# Side-chain edits in a nanobody designed against a MarR family regulator

An aspartate in a loop of the target stood out at this site, a negative charge met by both a lysine and several nonpolar side chains of the starting binder. Nearby ran a helix bearing two arginines, with alanine and leucine side chains forming a nonpolar patch. The target was a bacterial MarR family transcriptional regulator, and the binder was a nanobody (VHH) of 116 residues.

Target sequence: MTTKRSLDIQVKRIYDSPAPDDGSRVLIDRLWPRGVSKERAGLDAWEKELAPSDELRRWYGHDPDHYDEFAARYRQELAEPARAAELDRLRALARAGRLTLLTATKDLPHGHVRVLTDVLTSS

Starting binder: EVQLVESGGGLVQPGRSLTLSCAASGFSSDILFAGWYRQAPGKQRELVAAITKKSTNYADSVKGRFTISRDNAKNSIYLQMNSLRPEDTALYYCAAFKFFSPMLYWGQGTQVTVSS

All structures and binding outcomes were estimated by computation, and none was measured. Residues are numbered sequentially along each chain, without an antibody numbering scheme. Each round edited the current lead, the best design up to that point, beginning with the starting binder.

1. Binder Phe33, in CDR1, was changed to Tyr. According to the prediction, this made the binder worse at holding the target. The phenylalanine had rested on Ala92 and Ala96 of the target helix, whereas the tyrosine variant could not be placed reliably. The contacts therefore could not show why an added hydroxyl was unfavorable in this background. The starting binder remained the current lead.

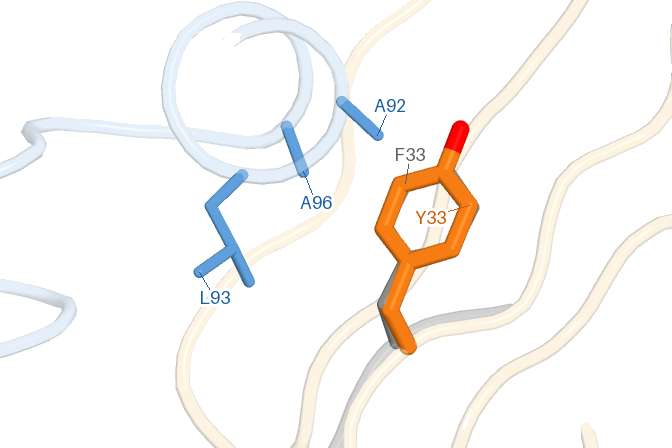
Phe33 to Tyr is shown beside target Ala92, Leu93 and Ala96, with the old side chain gray, the new one orange and the target residues blue. Here and below, any dashes link polar atoms that lie close in one sampled model; the text follows the consensus of the predictions, so the two can differ.

2. When binder Leu104, in CDR3, was changed to Ile, the binder was predicted to bind far better. Leucine had only grazed target Arg89, but isoleucine packed against it. Binder Phe97 also gained contact with target Ala92, and binder Phe100 with target Trp46. Isoleucine branches closer to the backbone than leucine does, which may have steadied CDR3 and presented a better surface to the arginine's hydrocarbon stem. The edit was carried forward.

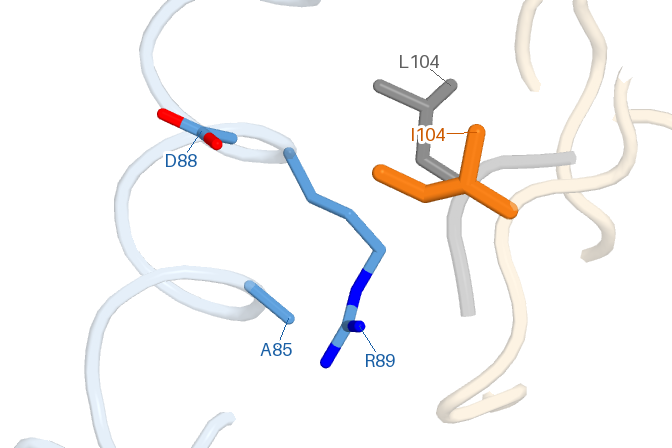
Leu104 to Ile is shown with target Ala85, Asp88 and Arg89.

3. Introduced together into the binder's CDR1, Leu32 to Lys and Phe33 to Ser were a large setback for predicted binding. Leu32 had lain against target Asp44 and Leu93, and Phe33 had covered target Ala92, Leu93 and Ala96. No dependable arrangement emerged for the variant. A charged side chain and a small polar one were probably poor cover for this largely nonpolar patch, although their separate effects were unknown. Neither edit was kept.

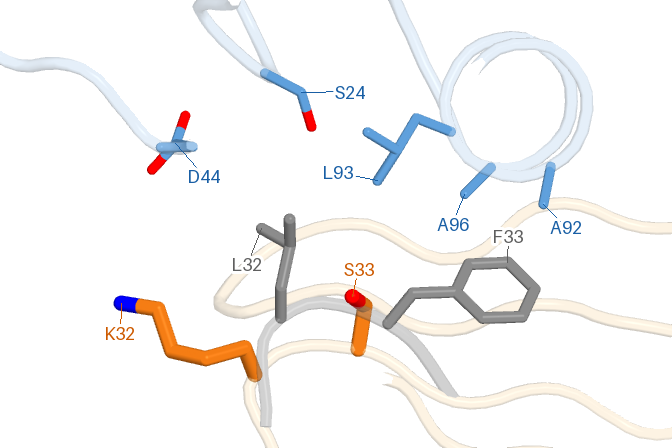
Leu32 to Lys and Phe33 to Ser are laid onto the earlier design's pose, beside target Ser24, Asp44, Ala92, Leu93 and Ala96.

4. The pair Phe97 to Leu and Phe100 to Ile, both in the binder's CDR3, was a large loss for computed binding. Phe97 had contacted Arg89, Ala92 and Leu93 on the target helix, while Phe100 had lain along the target from Leu43 to Trp46. The variant's position on the target was uncertain. Both replacements were still hydrophobic, which suggested that the size or flat shape of at least one ring mattered. The current lead was unchanged.

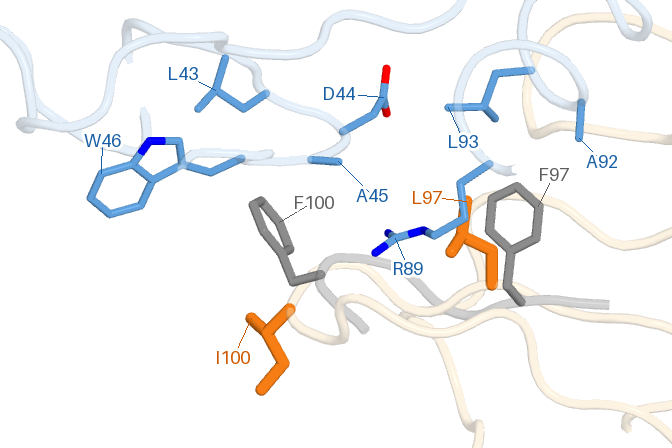
Phe97 to Leu and Phe100 to Ile are shown with target Leu43 through Trp46, Arg89, Ala92 and Leu93.

5. The variant carrying Lys54 to His and Ala59 to Asp, both in the binder's CDR2, outperformed the current lead in the prediction. His54 preserved the lysine's packing against target Gly23 and its hydrogen bond to that residue's backbone. It added packing against target Ser24 and Asp44 and a hydrogen bond to Asp44, which also formed a salt bridge with binder Lys53. Asp59 just brushed target Arg5, where alanine had made no lasting contact. A compact ring able to hydrogen bond plausibly suited this polar corner, but the round did not separate the two edits. Both were carried forward.

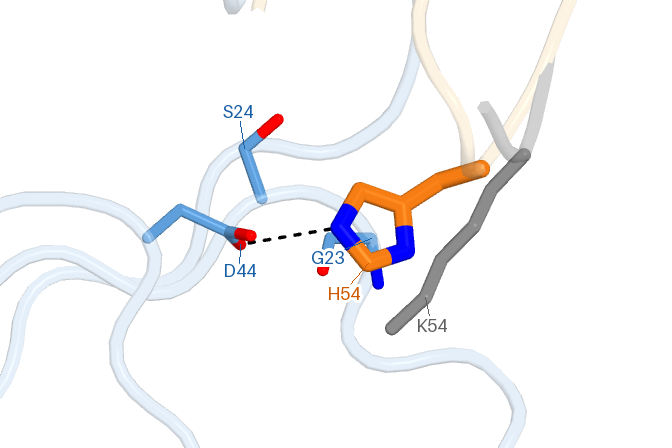
Lys54 to His is shown with target Gly23, Ser24 and Asp44.

6. Binder Thr52, in CDR2, was changed to Asp, which by the prediction weakened the binder's hold on the target. Threonine had made only glancing contact with target Ser24, Leu93 and Ala96. Aspartate packed against Ala96, and binder Phe100 gained a hydrogen bond between its backbone and that of target Asp44. However, binder His54 lost its hydrogen bonds to target Gly23 and Asp44 and its packing against Ser24. A carboxylate beside the nonpolar patch may have unsettled the rest of CDR2. Thr52 was retained.

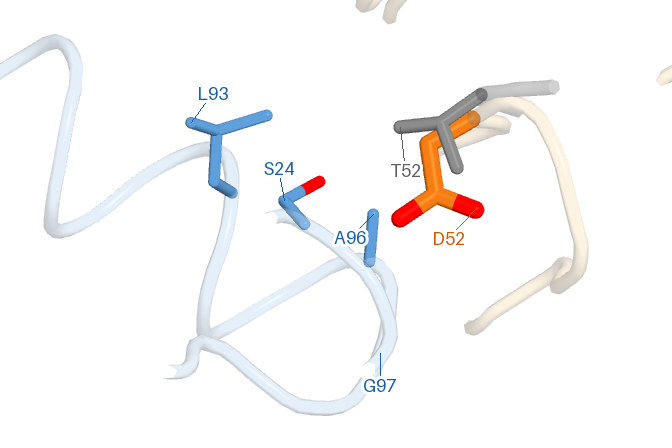
Thr52 to Asp is shown with target Ser24, Leu93, Ala96 and Gly97.

7. With Lys53 to His made in CDR2, the binder was expected to bind about equally well. The lysine's salt bridge with target Asp44 disappeared, and histidine found no steady partner. Meanwhile binder Asp59 gained a salt bridge with target Arg95. Either one ion pair offset the other or the original pair contributed little. The current lead kept Lys53.

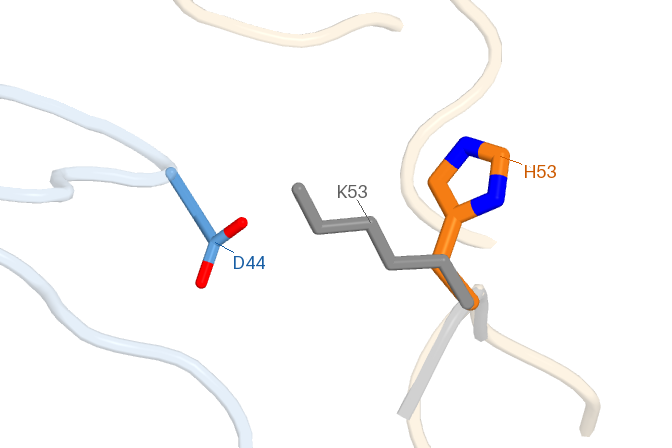
Lys53 to His is shown with target Asp44.

8. Introduced alone into the binder's CDR3, Phe97 to Leu was a large setback for modelled binding. Leucine still met target Arg89 and Leu93 but no longer reached Ala92. Farther away, binder His54 lost its packing against target Ser24, and binder Phe100 lost its packing against target Trp46. The full ring apparently spanned the helix surface and helped seat the neighboring loops. This edit could by itself account for a loss like that of round 4, leaving the effect of Phe100 to Ile unresolved. Phe97 stayed.

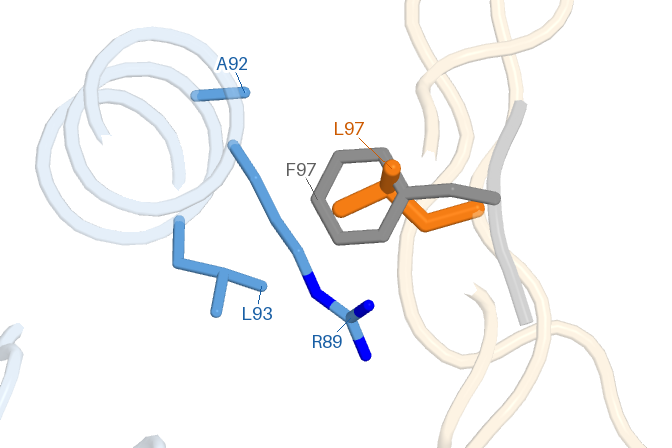
Phe97 to Leu is shown with target Arg89, Ala92 and Leu93.

9. Asn57 to Gln, in the binder's CDR2, was a loss for predicted binding. Asparagine had hydrogen bonded to the backbone of target Arg95 and rested against target Ala96. Glutamine packed against both residues but lacked the hydrogen bond, and binder Phe100 lost contact with target Trp46. The two side chains carry the same amide, so the extra methylene probably moved it out of register with the target backbone. The edit was dropped.

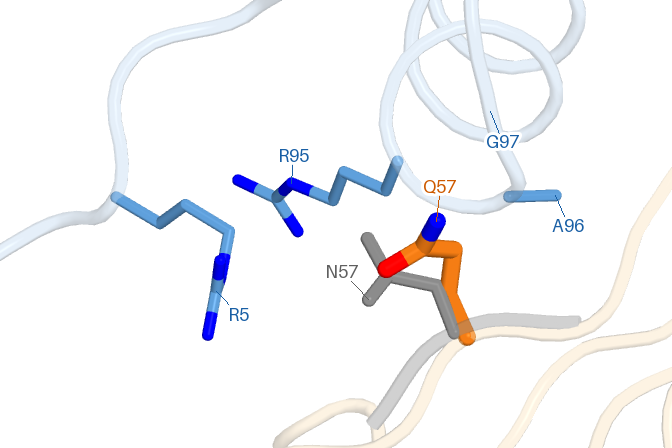
Asn57 to Gln is shown with target Arg5, Arg95, Ala96 and Gly97.

10. The variant with Ser101 to Asp, in the binder's CDR3, roughly matched the current lead in computed binding. Serine had used its backbone to hydrogen bond with target Arg89, whereas aspartate scarcely touched that residue. The new negative charge formed no salt bridge with the arginine, and the lost hydrogen bond seemed to cost little. The current lead kept Ser101.

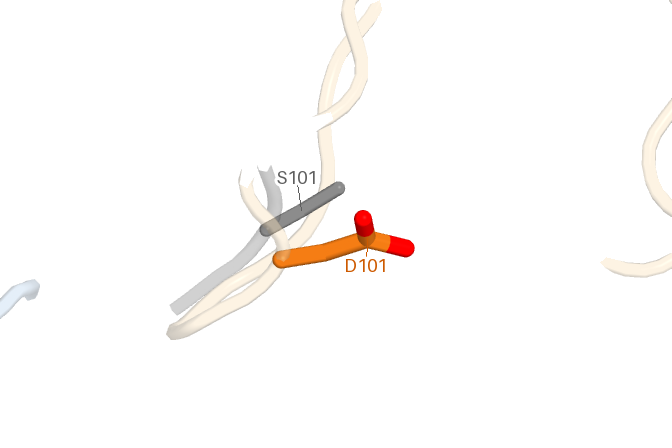
Ser101 to Asp is shown, with no target residue close enough to be drawn.

11. Binder Lys98, in CDR3, was changed to Asp. According to the prediction, this made the binder better at holding the target. Neither side chain made a persistent contact with the target. Nearby, binder Phe99 gained packing against target Ala45, while binder Phe100 gave up its contacts with target Leu43, Asp44 and Ala45. These shifts did not readily explain the gain. The charge reversal might have altered the loop's preferred shape or eased its approach to an arginine-bearing helix. The edit was carried forward.

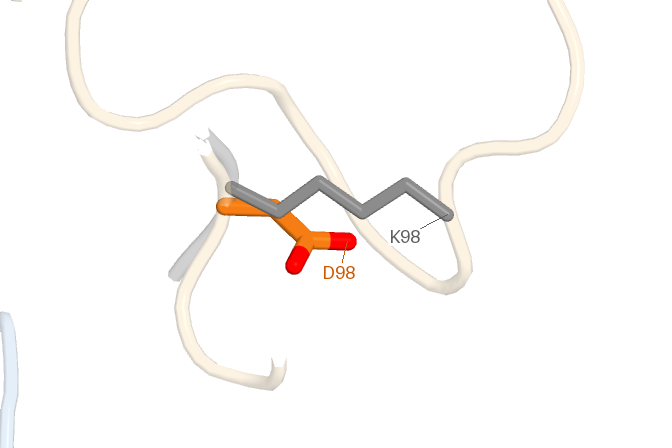
Lys98 to Asp is shown, with no target residue near enough to appear.

12. When binder Ser55, in CDR2, was changed to Ile, the binder was predicted to bind worse. Serine had hydrogen bonded to the backbone of target Ala96, at the end of the helix. Isoleucine, which has no hydroxyl, only skimmed target Ala96 and Gly97. Binder His54 also lost its packing against target Ser24, although the backbone of binder Ser101 gained a hydrogen bond to target Arg89. A small polar group seemed to suit the helix end better than nonpolar bulk did. Ser55 was retained.

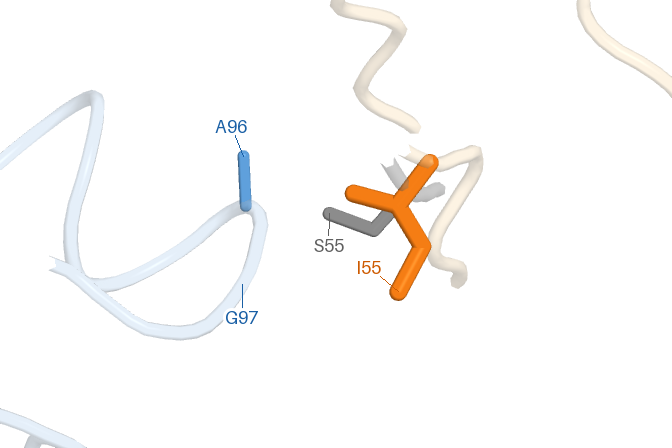
Ser55 to Ile is shown with target Ala96 and Gly97.

13. Introduced together into the binder, His54 to Gln in CDR2 and Ser101 to Gln in CDR3 were a large setback for predicted binding. Gln54 still packed against target Gly23 and hydrogen bonded to target Asp44, but it lacked the histidine's bond to the Gly23 backbone and its packing against Ser24 and Asp44. Binder Lys53 also lost its salt bridge with Asp44. Gln101 bonded through its backbone to target Arg89, which serine barely reached in this lead. The lost contacts pointed toward position 54, though neither edit was tested alone. Both were dropped.

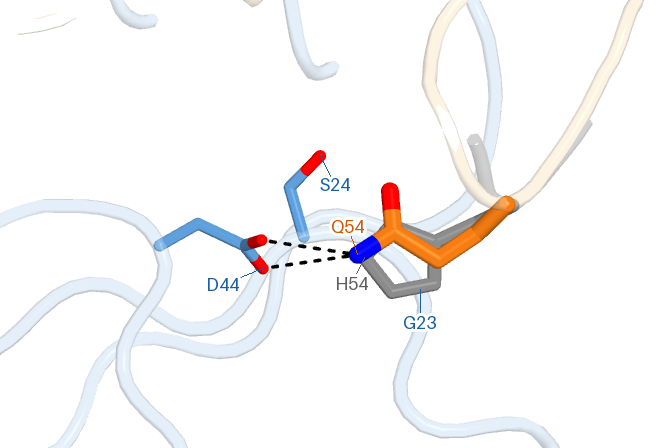
His54 to Gln is shown with target Gly23, Ser24 and Asp44.

14. Lys53 to Arg, in the binder's CDR2, was about neutral for modelled binding. Arginine formed a salt bridge with target Asp44, just as lysine had. Taken with round 7, this suggested a tolerant position, where either positive side chain could reach the aspartate but the ion pair was not essential. The current lead was unchanged.

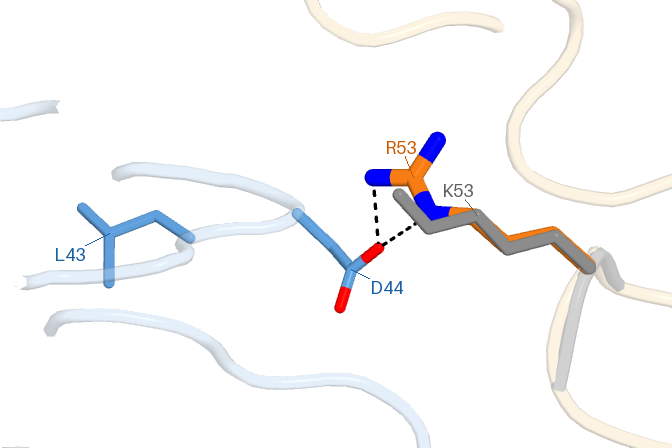
Lys53 to Arg is shown with target Leu43 and Asp44.

15. Phe33 to Tyr, made in CDR1 of the current lead, gave a binder predicted to roughly match that lead. Tyrosine covered target Ala92, Leu93 and Ala96 as phenylalanine had, and its hydroxyl added no hydrogen bond to the target. The same edit had been unfavorable in round 1, so its effect depended on the surrounding sequence. The intervening edits may have made the interface secure enough to accommodate it. Phe33 stayed.

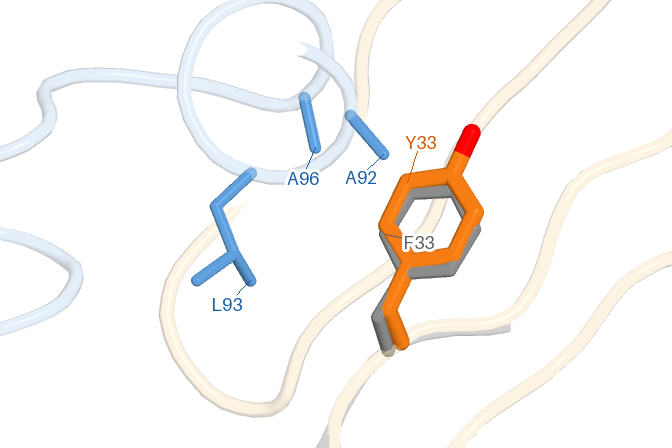
Phe33 to Tyr is shown with target Ala92, Leu93 and Ala96.

16. Binder Met103, in CDR3, was changed to Ser, which by the prediction left the binder neither clearly better nor worse at holding the target. Both side chains made only marginal contact with target Ala85 and Arg89. Elsewhere, binder Asp59 gained a salt bridge with target Arg5. Methionine probably buried little surface at this edge of the interface, so there was little to lose by shortening it. The edit was not adopted.

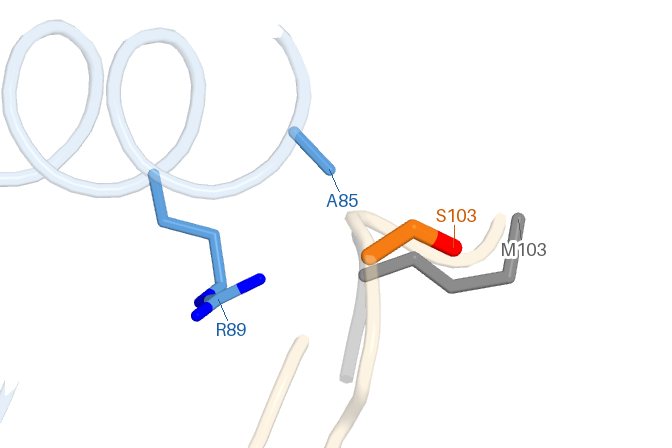
Met103 to Ser is shown with target Ala85 and Arg89.

17. With Asp59 to Arg made in CDR2, the binder was expected to bind about as well as before. Neither residue held a steady contact with the target. Tolerance of a full charge reversal suggested that the occasional salt bridges of Asp59 mattered little. It also argued indirectly that His54 had been the more useful edit in round 5. The current lead kept Asp59.

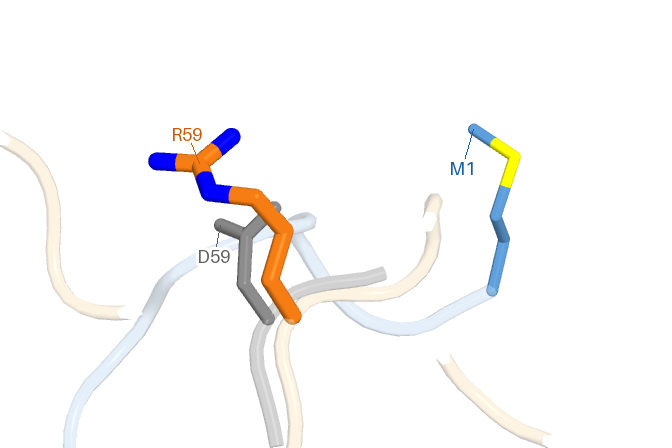
Asp59 to Arg is shown with target Met1.

The best design overall was the lead established in round 11, which carried Lys54 to His, Ala59 to Asp, Lys98 to Asp and Leu104 to Ile. It was predicted to bind far better than the starting binder, and its interface was modelled with confidence.

Final binder: EVQLVESGGGLVQPGRSLTLSCAASGFSSDILFAGWYRQAPGKQRELVAAITKHSTNYDDSVKGRFTISRDNAKNSIYLQMNSLRPEDTALYYCAAFDFFSPMIYWGQGTQVTVSS

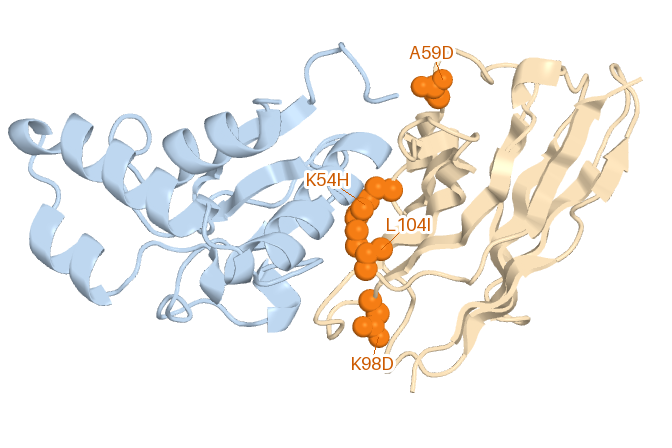
The whole final complex is shown with the target pale blue, the binder pale orange and the side chains that differ from the start as orange spheres.

The predictions favored a binder that covered the target helix with large nonpolar side chains. Aromatic rings at binder positions 33 and 97, supported by Leu32, covered the patch formed by target Ala92, Leu93 and Ala96. Isoleucine was preferred to leucine at binder position 104, where it lay against target Asp88 and Arg89 in the final design. Aspartate was preferred to lysine at binder position 98, despite making no steady contact.

In CDR2, the predictions favored polar side chains of the right reach: histidine at position 54 against target Gly23, Ser24 and Asp44, serine at 55 for the backbone of target Ala96, and asparagine at 57 for the backbone of target Arg95. Binder positions 53, 59, 101 and 103 tolerated the single edits tried. The changes to avoid in the binder, by these predictions, were shrinking Phe97, making positions 32 and 33 polar together, placing aspartate at 52, and trading the hydrogen bonds at 55 and 57 for extra bulk.